# Reshaping a nanobody against a Parachlamydia thioredoxin

The target is thioredoxin from Parachlamydia acanthamoebae, a member of a family of small disulfide-reducing proteins. The site spans loops and neighbouring helices, combining tryptophans, aliphatic side chains, acidic groups and an accessible stretch of backbone.

Target sequence: MDKSWLFALLLLLSVNDLKAESPYQSNNFLVEEITEENFYSKTQERPTLIDFYAPWCGSCIIFEPTFVKIAQEMRERVIFYKVNIDTSWNLLEQYEIVSIPTLIFFKDGREINRHEGELPENSLKAFIYSNL

Starting nanobody: QVQLQESGGGLVQPGGSLRLSCTASESTFDINFRGWYRQISGKERELVARININIPLTDYSDSVKGRFTITRDNTKNTVYLQMNSLKRGDTAVYYCNALQFVGNRLSRIWGQGTQVTVSS

Predicted complex (target, then binder):
């Protein structure tokens, strides 16, 4: 058995393992922010979960990592967006947002269900699955 | 709960100018969104102008674009509405509006209103 082939295989495995800390693994996944201009078109085609938030909202900031994580895990089943209520004032009023964060689940451009407040990861998954 | 006090309303001739002020009763980091609405007699309250106090974002109704300017002075907890080229159709009660958090809930706060009358 050729020893040079074994060394080449080990080096390939070692190089691949050492490259595991790429920037894409360090929070590079992003949830798209949508606006009043594209809201209707973005909510028509697939089941959609929207986080209504504001950047100054403490509980919104704490919740965002959970929302982004689940958005990445479930992206083949549900599209995830966020809406900044500071810049989408008509959406704030149309959907009667009275607390943030508020999660609204859409099918075919229609509100199916909502949740007011942040959710732990398992509860967020349960909320999504119950509306699929 | 924060209170809003409007001032600067009054009687003015067509083509004239007025400056409205809206002062919040206290400085709080929870008040993020301020605007001016008006109620023309016999109509529902309508948006005039909005300003975000944290980012450079304003919004105007089509009826006032180019004539009205909303500005802020965060050091005075005050938002201003400069109204130029006033028309008789601008006669209304003008209300200041803000959003304030109480915990996770949004509370919409209104001033008591200031009358603007455009008449010759």
């Amino acid at each position: 058995m050729d020893k040079s082939w074994l060394f080449a295989l080990l080096l390939l495995l070692s190089v691949n393992d050492l490259k595991a800390e790429s920037p894409y693994q360090s929070n590079n996944f992003l949830v798209e922010e949508i606006t009043e201009e594209n809201f209707y078109s973005k909510t028509q085609e697939r089941p959609t979960l929207i986080d209504f938030y504001a950047p100054w909202c403490g509980s919104c900031i704490i919740f965002e990592p959970t929302f982004v994580k689940i958005a990445q895990e479930m992206r083949e089943r549900v599209i995830f967006y966020k809406v900044n209520i500071d810049t989408s004032w008509n959406l704030l009023e149309q959907y009667e947002i009275v607390s943030i964060p508020t999660l609204i689940f859409f099918k075919d451009g229609r509100e199916i269900n909502r949740h007011e407040g942040e959710l732990p990861e398992n509860s967020l998954k349960a909320f999504i699955y119950s509306n699929l | 709960q924060v209170q809003l006090q409007e001032s600067g309303g009054g009687l003015v001739q067509p083509g004239g100018s007025l400056r409205l002020s809206c002062t919040a009763s206290e400085s709080t980091f929870d008040i993020n969104f301020r605007g001016w609405y008006r109620q023309i007699s016999g109509k529902e309250r309508e948006l005039v102008a909005r300003i975000n106090i944290n980012i450079p974002l304003t919004d105007y109704s089509d009826s006032v674009k180019g004539r009205f300017t909303i500005t802020r002075d965060n050091t005075k907890n005050t938002v201003y509405l400069q109204m130029n080229s006033l028309k008789r159709g601008d006669t209304a009660v003008y209300y200041c509006n803000a959003l304030q958090f109480v915990g996770n809930r949004l509370s919409r706060i209104w001033g008591q209103g200031t009358q603007v009358t455009v008449s010759s």

All structures and binding outcomes here are computed predictions, and none comes from an experiment. Numbering runs sequentially along each chain, without an antibody scheme.

Initially, the binder's F33, R50, L57 and D59 surround target W89, while its N32 and F101 meet target W56. Binder Y37 and R108 engage target E93. In CDR3, N104 and L106 form backbone hydrogen bonds with target I100 and V98, respectively. Each variant is built on and compared with the best design so far, called the reference.

## 1. R50S/L106M/R108N

With R50S/L106M/R108N, predicted affinity decreases. In the starting binder, R50 lies against target W89, L106 against V98, and R108 forms a salt bridge with E93. The variant cannot be placed reliably, so its contacts are unknown. Losing both arginines may matter, but no single swap can be blamed.

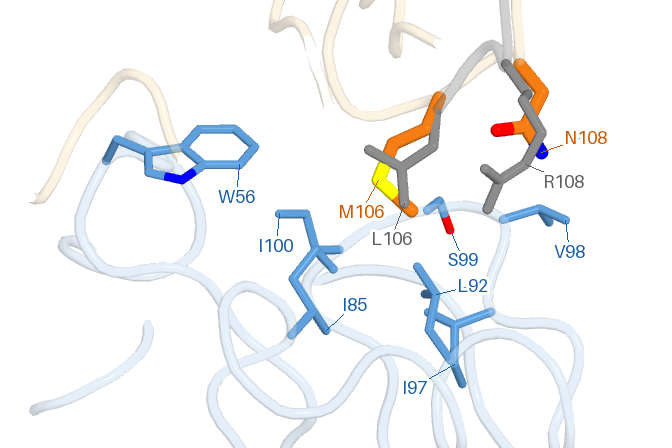
Binder swaps L106M/R108N near target L92, I97 and V98, with old side chains gray, new ones orange and target residues blue. Throughout, dashed lines are the polar contacts of just the one model drawn; some don't hold up in repeat predictions, and the text doesn't count them.

## 2. F33Y/R34M

The CDR1 pair F33Y/R34M improves the modelled interface and becomes the reference. Tyrosine keeps the ring against target W89 and adds a hydrogen bond to E93, while position 34 makes no lasting contact before or after. Binder N32 and N52 also pick up W89. The new hydroxyl is a plausible cause, although an indirect effect of M34 cannot be excluded.

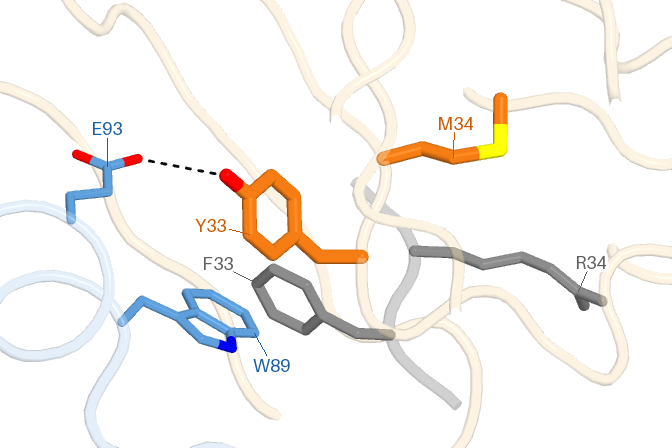
Binder swaps F33Y/R34M with target W89 and E93.

## 3. N104M

N104M in CDR3 makes the modelled interaction weaker. The backbone bond to target I100 survives, but methionine merely rests against target S59, where asparagine made a hydrogen bond. This small polar partner probably suits an amide better than a long nonpolar chain.

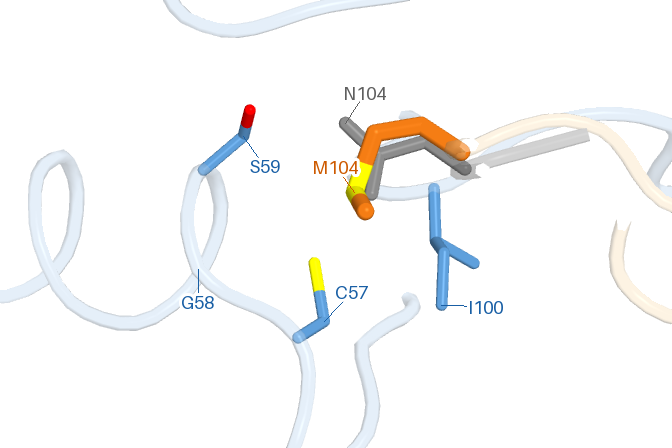
Binder swap N104M beside target S59 and I100.

## 4. Y33I/N52S/F101D

Y33I/N52S/F101D underperforms in silico. Binder I33 and S52 still touch target W89, but the bond from position 33 to E93 disappears. D101 keeps target W56 and loses I85, and binder N32 gives up its hydrogen bonds to D86 and W89. Removing aromatic rings and putting a charge beside a hydrophobic patch could both be costly.

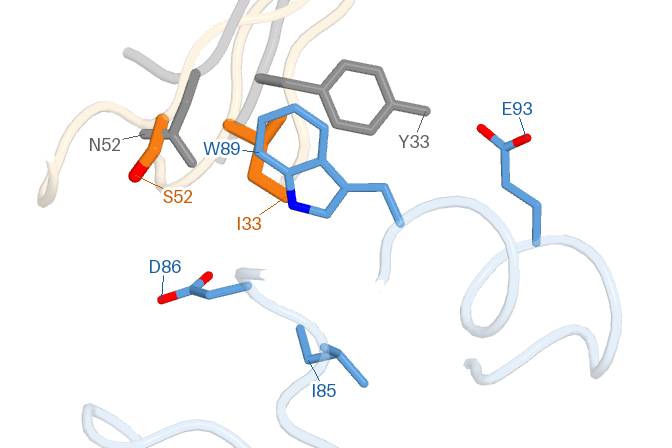
Binder swaps Y33I/N52S with target D86, W89 and E93.

## 5. N52S

For N52S alone, predicted affinity increases, and the swap is carried forward. This CDR2 position contacts target W89 with either side chain. Elsewhere, binder N104 gains packing against I100 and R105 loses its salt bridge to E116, which offers no clear explanation. Serine may simply fit more easily, and the previous setback probably came from its companions.

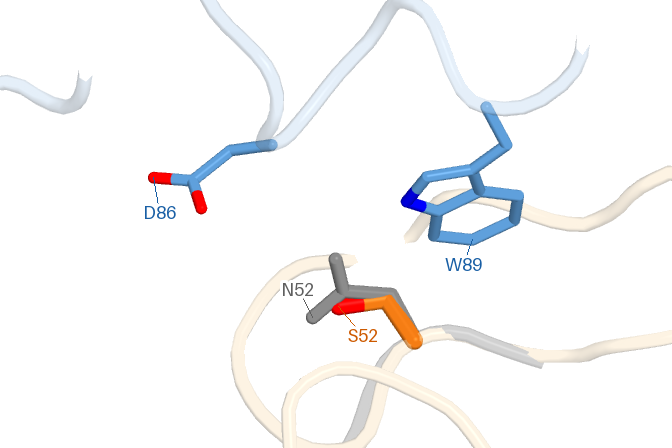
Binder swap N52S near target D86 and W89.

## 6. N32F/Y33V/N104I

The modelled interface deteriorates with N32F/Y33V/N104I. Binder F32 trades hydrogen bonds to target D86 and W89 for packing against W56, I85 and D86, while V33 still reaches W89. I104 retains only its backbone bond to target I100. Losing the S59 bond echoes N104M, though the CDR1 swaps may contribute too.

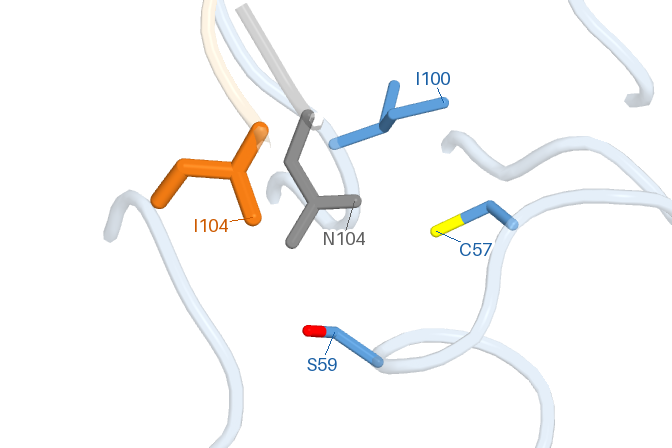
Binder swap N104I with target C57, S59 and I100.

## 7. L99I/F101L

L99I/F101L leaves predicted affinity essentially unchanged, so the reference stays. In CDR3, I99 lets go of target L92, while L101 keeps W56 and adds C57 and I100. New contacts form around target D86, but framework Y37 loses its bond to E93. The gains and losses may cancel, and position 101 appears able to work without a ring.

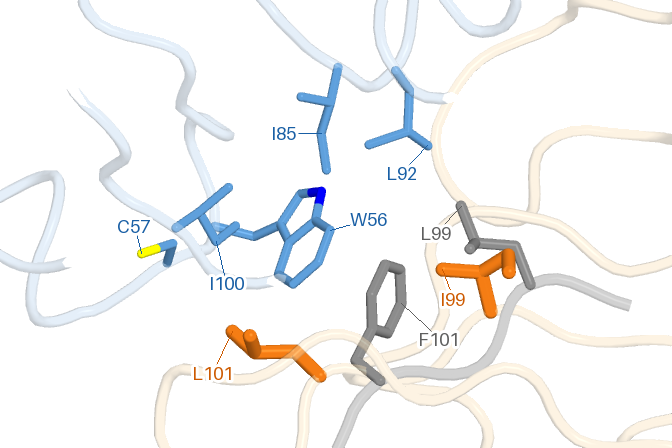
Binder swaps L99I/F101L among target W56, C57, L92 and I100.

## 8. N32I/V102N/R108K

N32I/V102N/R108K outperforms the reference in silico and replaces it. Binder I32 exchanges hydrogen bonds to target D86 and W89 for nonpolar contact with W56. K108 lies against target E93 and forms a salt bridge, where the reference's arginine only grazed L92 and E93. Position 102 has no persistent contact either way. Both hydrophobic packing and better charge pairing could help, but their effects are not separated.

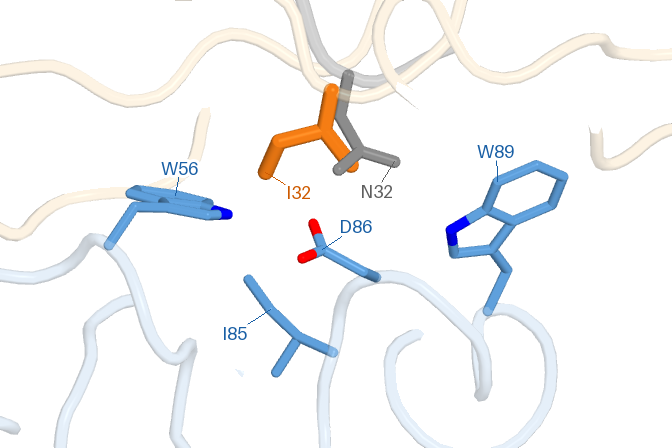
Binder swap N32I with target W56, I85, D86 and W89.

## 9. L106V

Predicted affinity decreases sharply with L106V. Valine preserves the packing and backbone bond with target V98 but no longer reaches I85 or I97. Because the swap stands alone, it is good evidence that this side chain matters, probably because leucine extends into a hydrophobic patch that the shorter, beta-branched valine cannot fill.

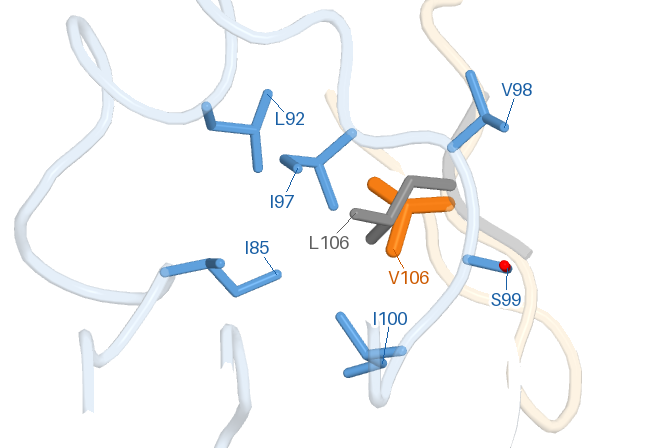
Binder swap L106V facing target I85, I97 and V98.

## 10. I32L/N104T/L106M

The modelled interaction gets weaker with I32L/N104T/L106M. Binder L32 adds target I85, and M106 spreads onto L92 and S99. T104, however, only brushes the target, losing both the S59 hydrogen bond and the backbone bond to I100. The extra packing apparently fails to make up for that polar anchoring, or is itself a poorer fit.

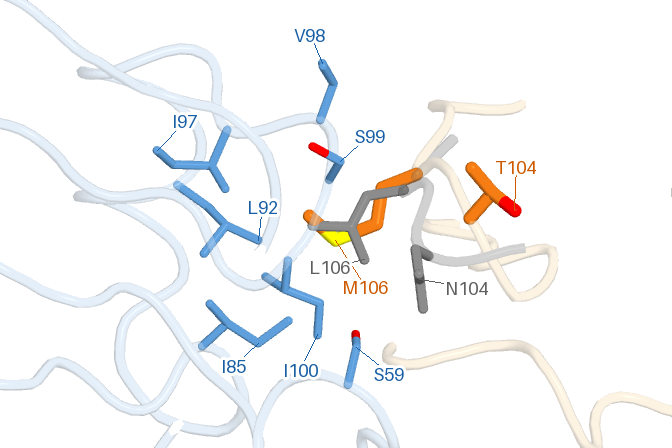
Binder swaps N104T/L106M with target S59, I97, V98 and I100.

## 11. R50H/I51M/L106M

R50H/I51M/L106M underperforms the reference in silico. In CDR2, histidine still meets target W89 but lacks arginine's hydrogen bond to N90 and salt bridge to E93. M51 loses a marginal contact, and binder S52, L57 and D59 all come away from W89. M106 keeps leucine's contacts and adds target S99. The disturbed CDR2 face seems the likelier cause, as histidine is shorter and mostly uncharged.

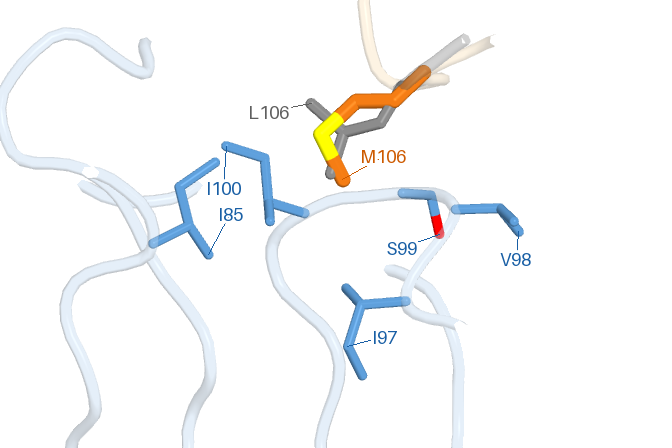
Binder swap L106M beside target I85, I97, V98 and S99.

## 12. I51L/S52K

With I51L/S52K, the modelled interface deteriorates markedly. Position 51 remains peripheral, and K52 gains a salt bridge to target D86 while still touching W89. Yet binder Y33 loses W89, R50 loses its bond to N90, and L57 loses T87. The long lysine may crowd its neighbours, costing more than the new charge pair returns.

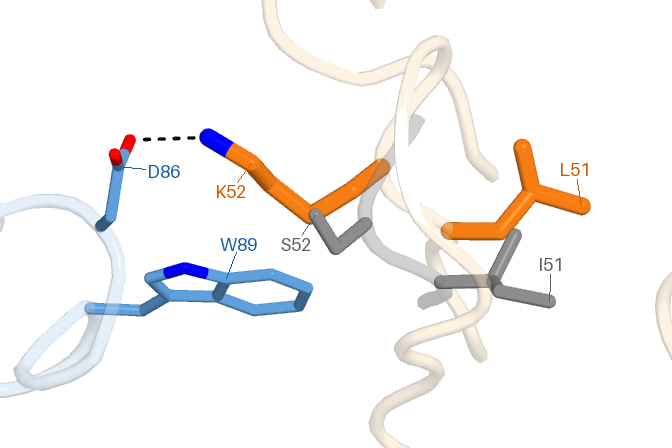
Binder swaps I51L/S52K near target D86 and W89.

## 13. F101P/L106F/K108H

F101P/L106F/K108H decreases predicted affinity. Binder F106 touches a wider area, now including target W56, L92, S99 and I100. Meanwhile P101 loses I100, and H108 scarcely reaches E93, with no salt bridge. Those losses may outweigh the broader packing, or the ring may fit less well than leucine.

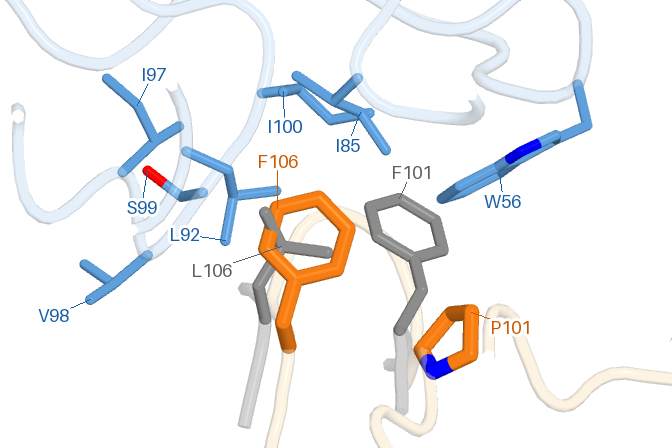
Binder swaps F101P/L106F among target W56, I85, I97 and I100.

## 14. L57F/L106R

The modelled interaction becomes much weaker with L57F/L106R. Binder F57 keeps the same partners, target T87 and W89. R106 holds on to V98 and I97 and hydrogen-bonds to the backbone of L92 and I97, but loses I85. Those bonds probably do not repay the cost of placing a charge among aliphatic side chains, although F57 may share the blame.

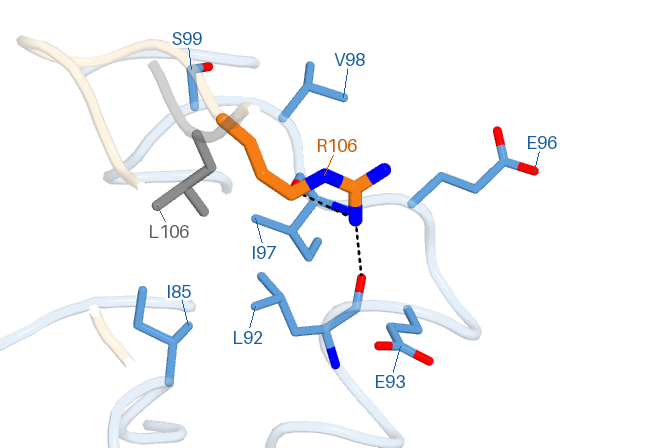
Binder swap L106R with target I85, L92, I97 and V98.

## 15. I32P/Y33V/L106Y

I32P/Y33V/L106Y underperforms in silico by a wide margin. Binder P32 and V33 still contact target W56 and W89, respectively. Y106 gains L92 and a hydrogen bond to the I97 backbone but loses I85, and binder K108 parts from E93. A bulky polar ring may shift CDR3, while proline could also strain CDR1.

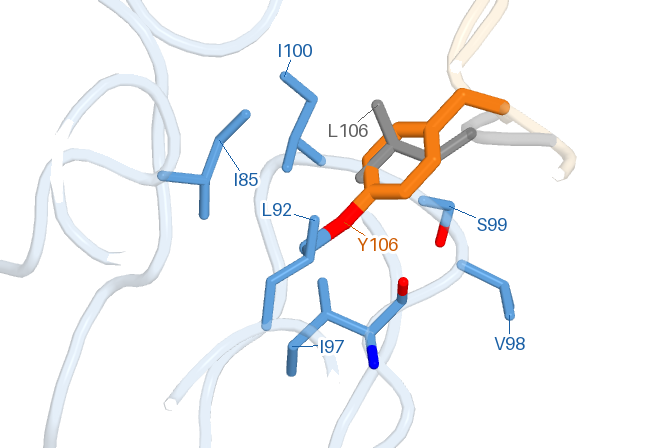
Binder swap L106Y beside target I85, L92, I97 and V98.

## The best design and what the target wants

The best design is variant 8, which carries N32I/F33Y/R34M/N52S/V102N/R108K relative to the start. It far outperforms the starting nanobody in silico, and its interface is predicted with confidence.

Final nanobody: QVQLQESGGGLVQPGGSLRLSCTASESTFDIIYMGWYRQISGKERELVARISINIPLTDYSDSVKGRFTITRDNTKNTVYLQMNSLKRGDTAVYYCNALQFNGNRLSKIWGQGTQVTVSS

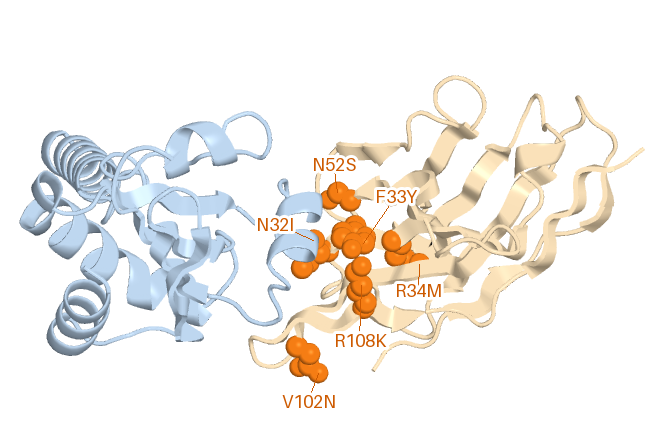
The final complex, with the target pale blue, the binder pale orange and side chains that differ from the start as orange spheres.

The predictions favor a CDR3 that pairs its backbone with target V98 and I100. Asparagine suits binder position 104, where it bonds to target S59, and leucine suits 106, where it reaches I85 and I97. Single swaps support both choices.

Around target W89, they favor a small serine at binder position 52, alongside Y33, L57, D59 and an R50 that also reaches N90 and E93. Target W56 is covered by hydrophobic side chains at 32 and 101. Binder Y37 and K108 engage target E93, and R105 pairs with E116. Apart from S52, these preferences rest on combined swaps or on contacts alone.

The models argue against shortening residue 106 or removing the amide at 104. Less directly, they disfavor charge or rings at 106, an acid at 101, a long side chain at 52, and loss of positive charge at 50 or 108. Added contacts do not reliably raise predicted affinity when existing anchors are lost.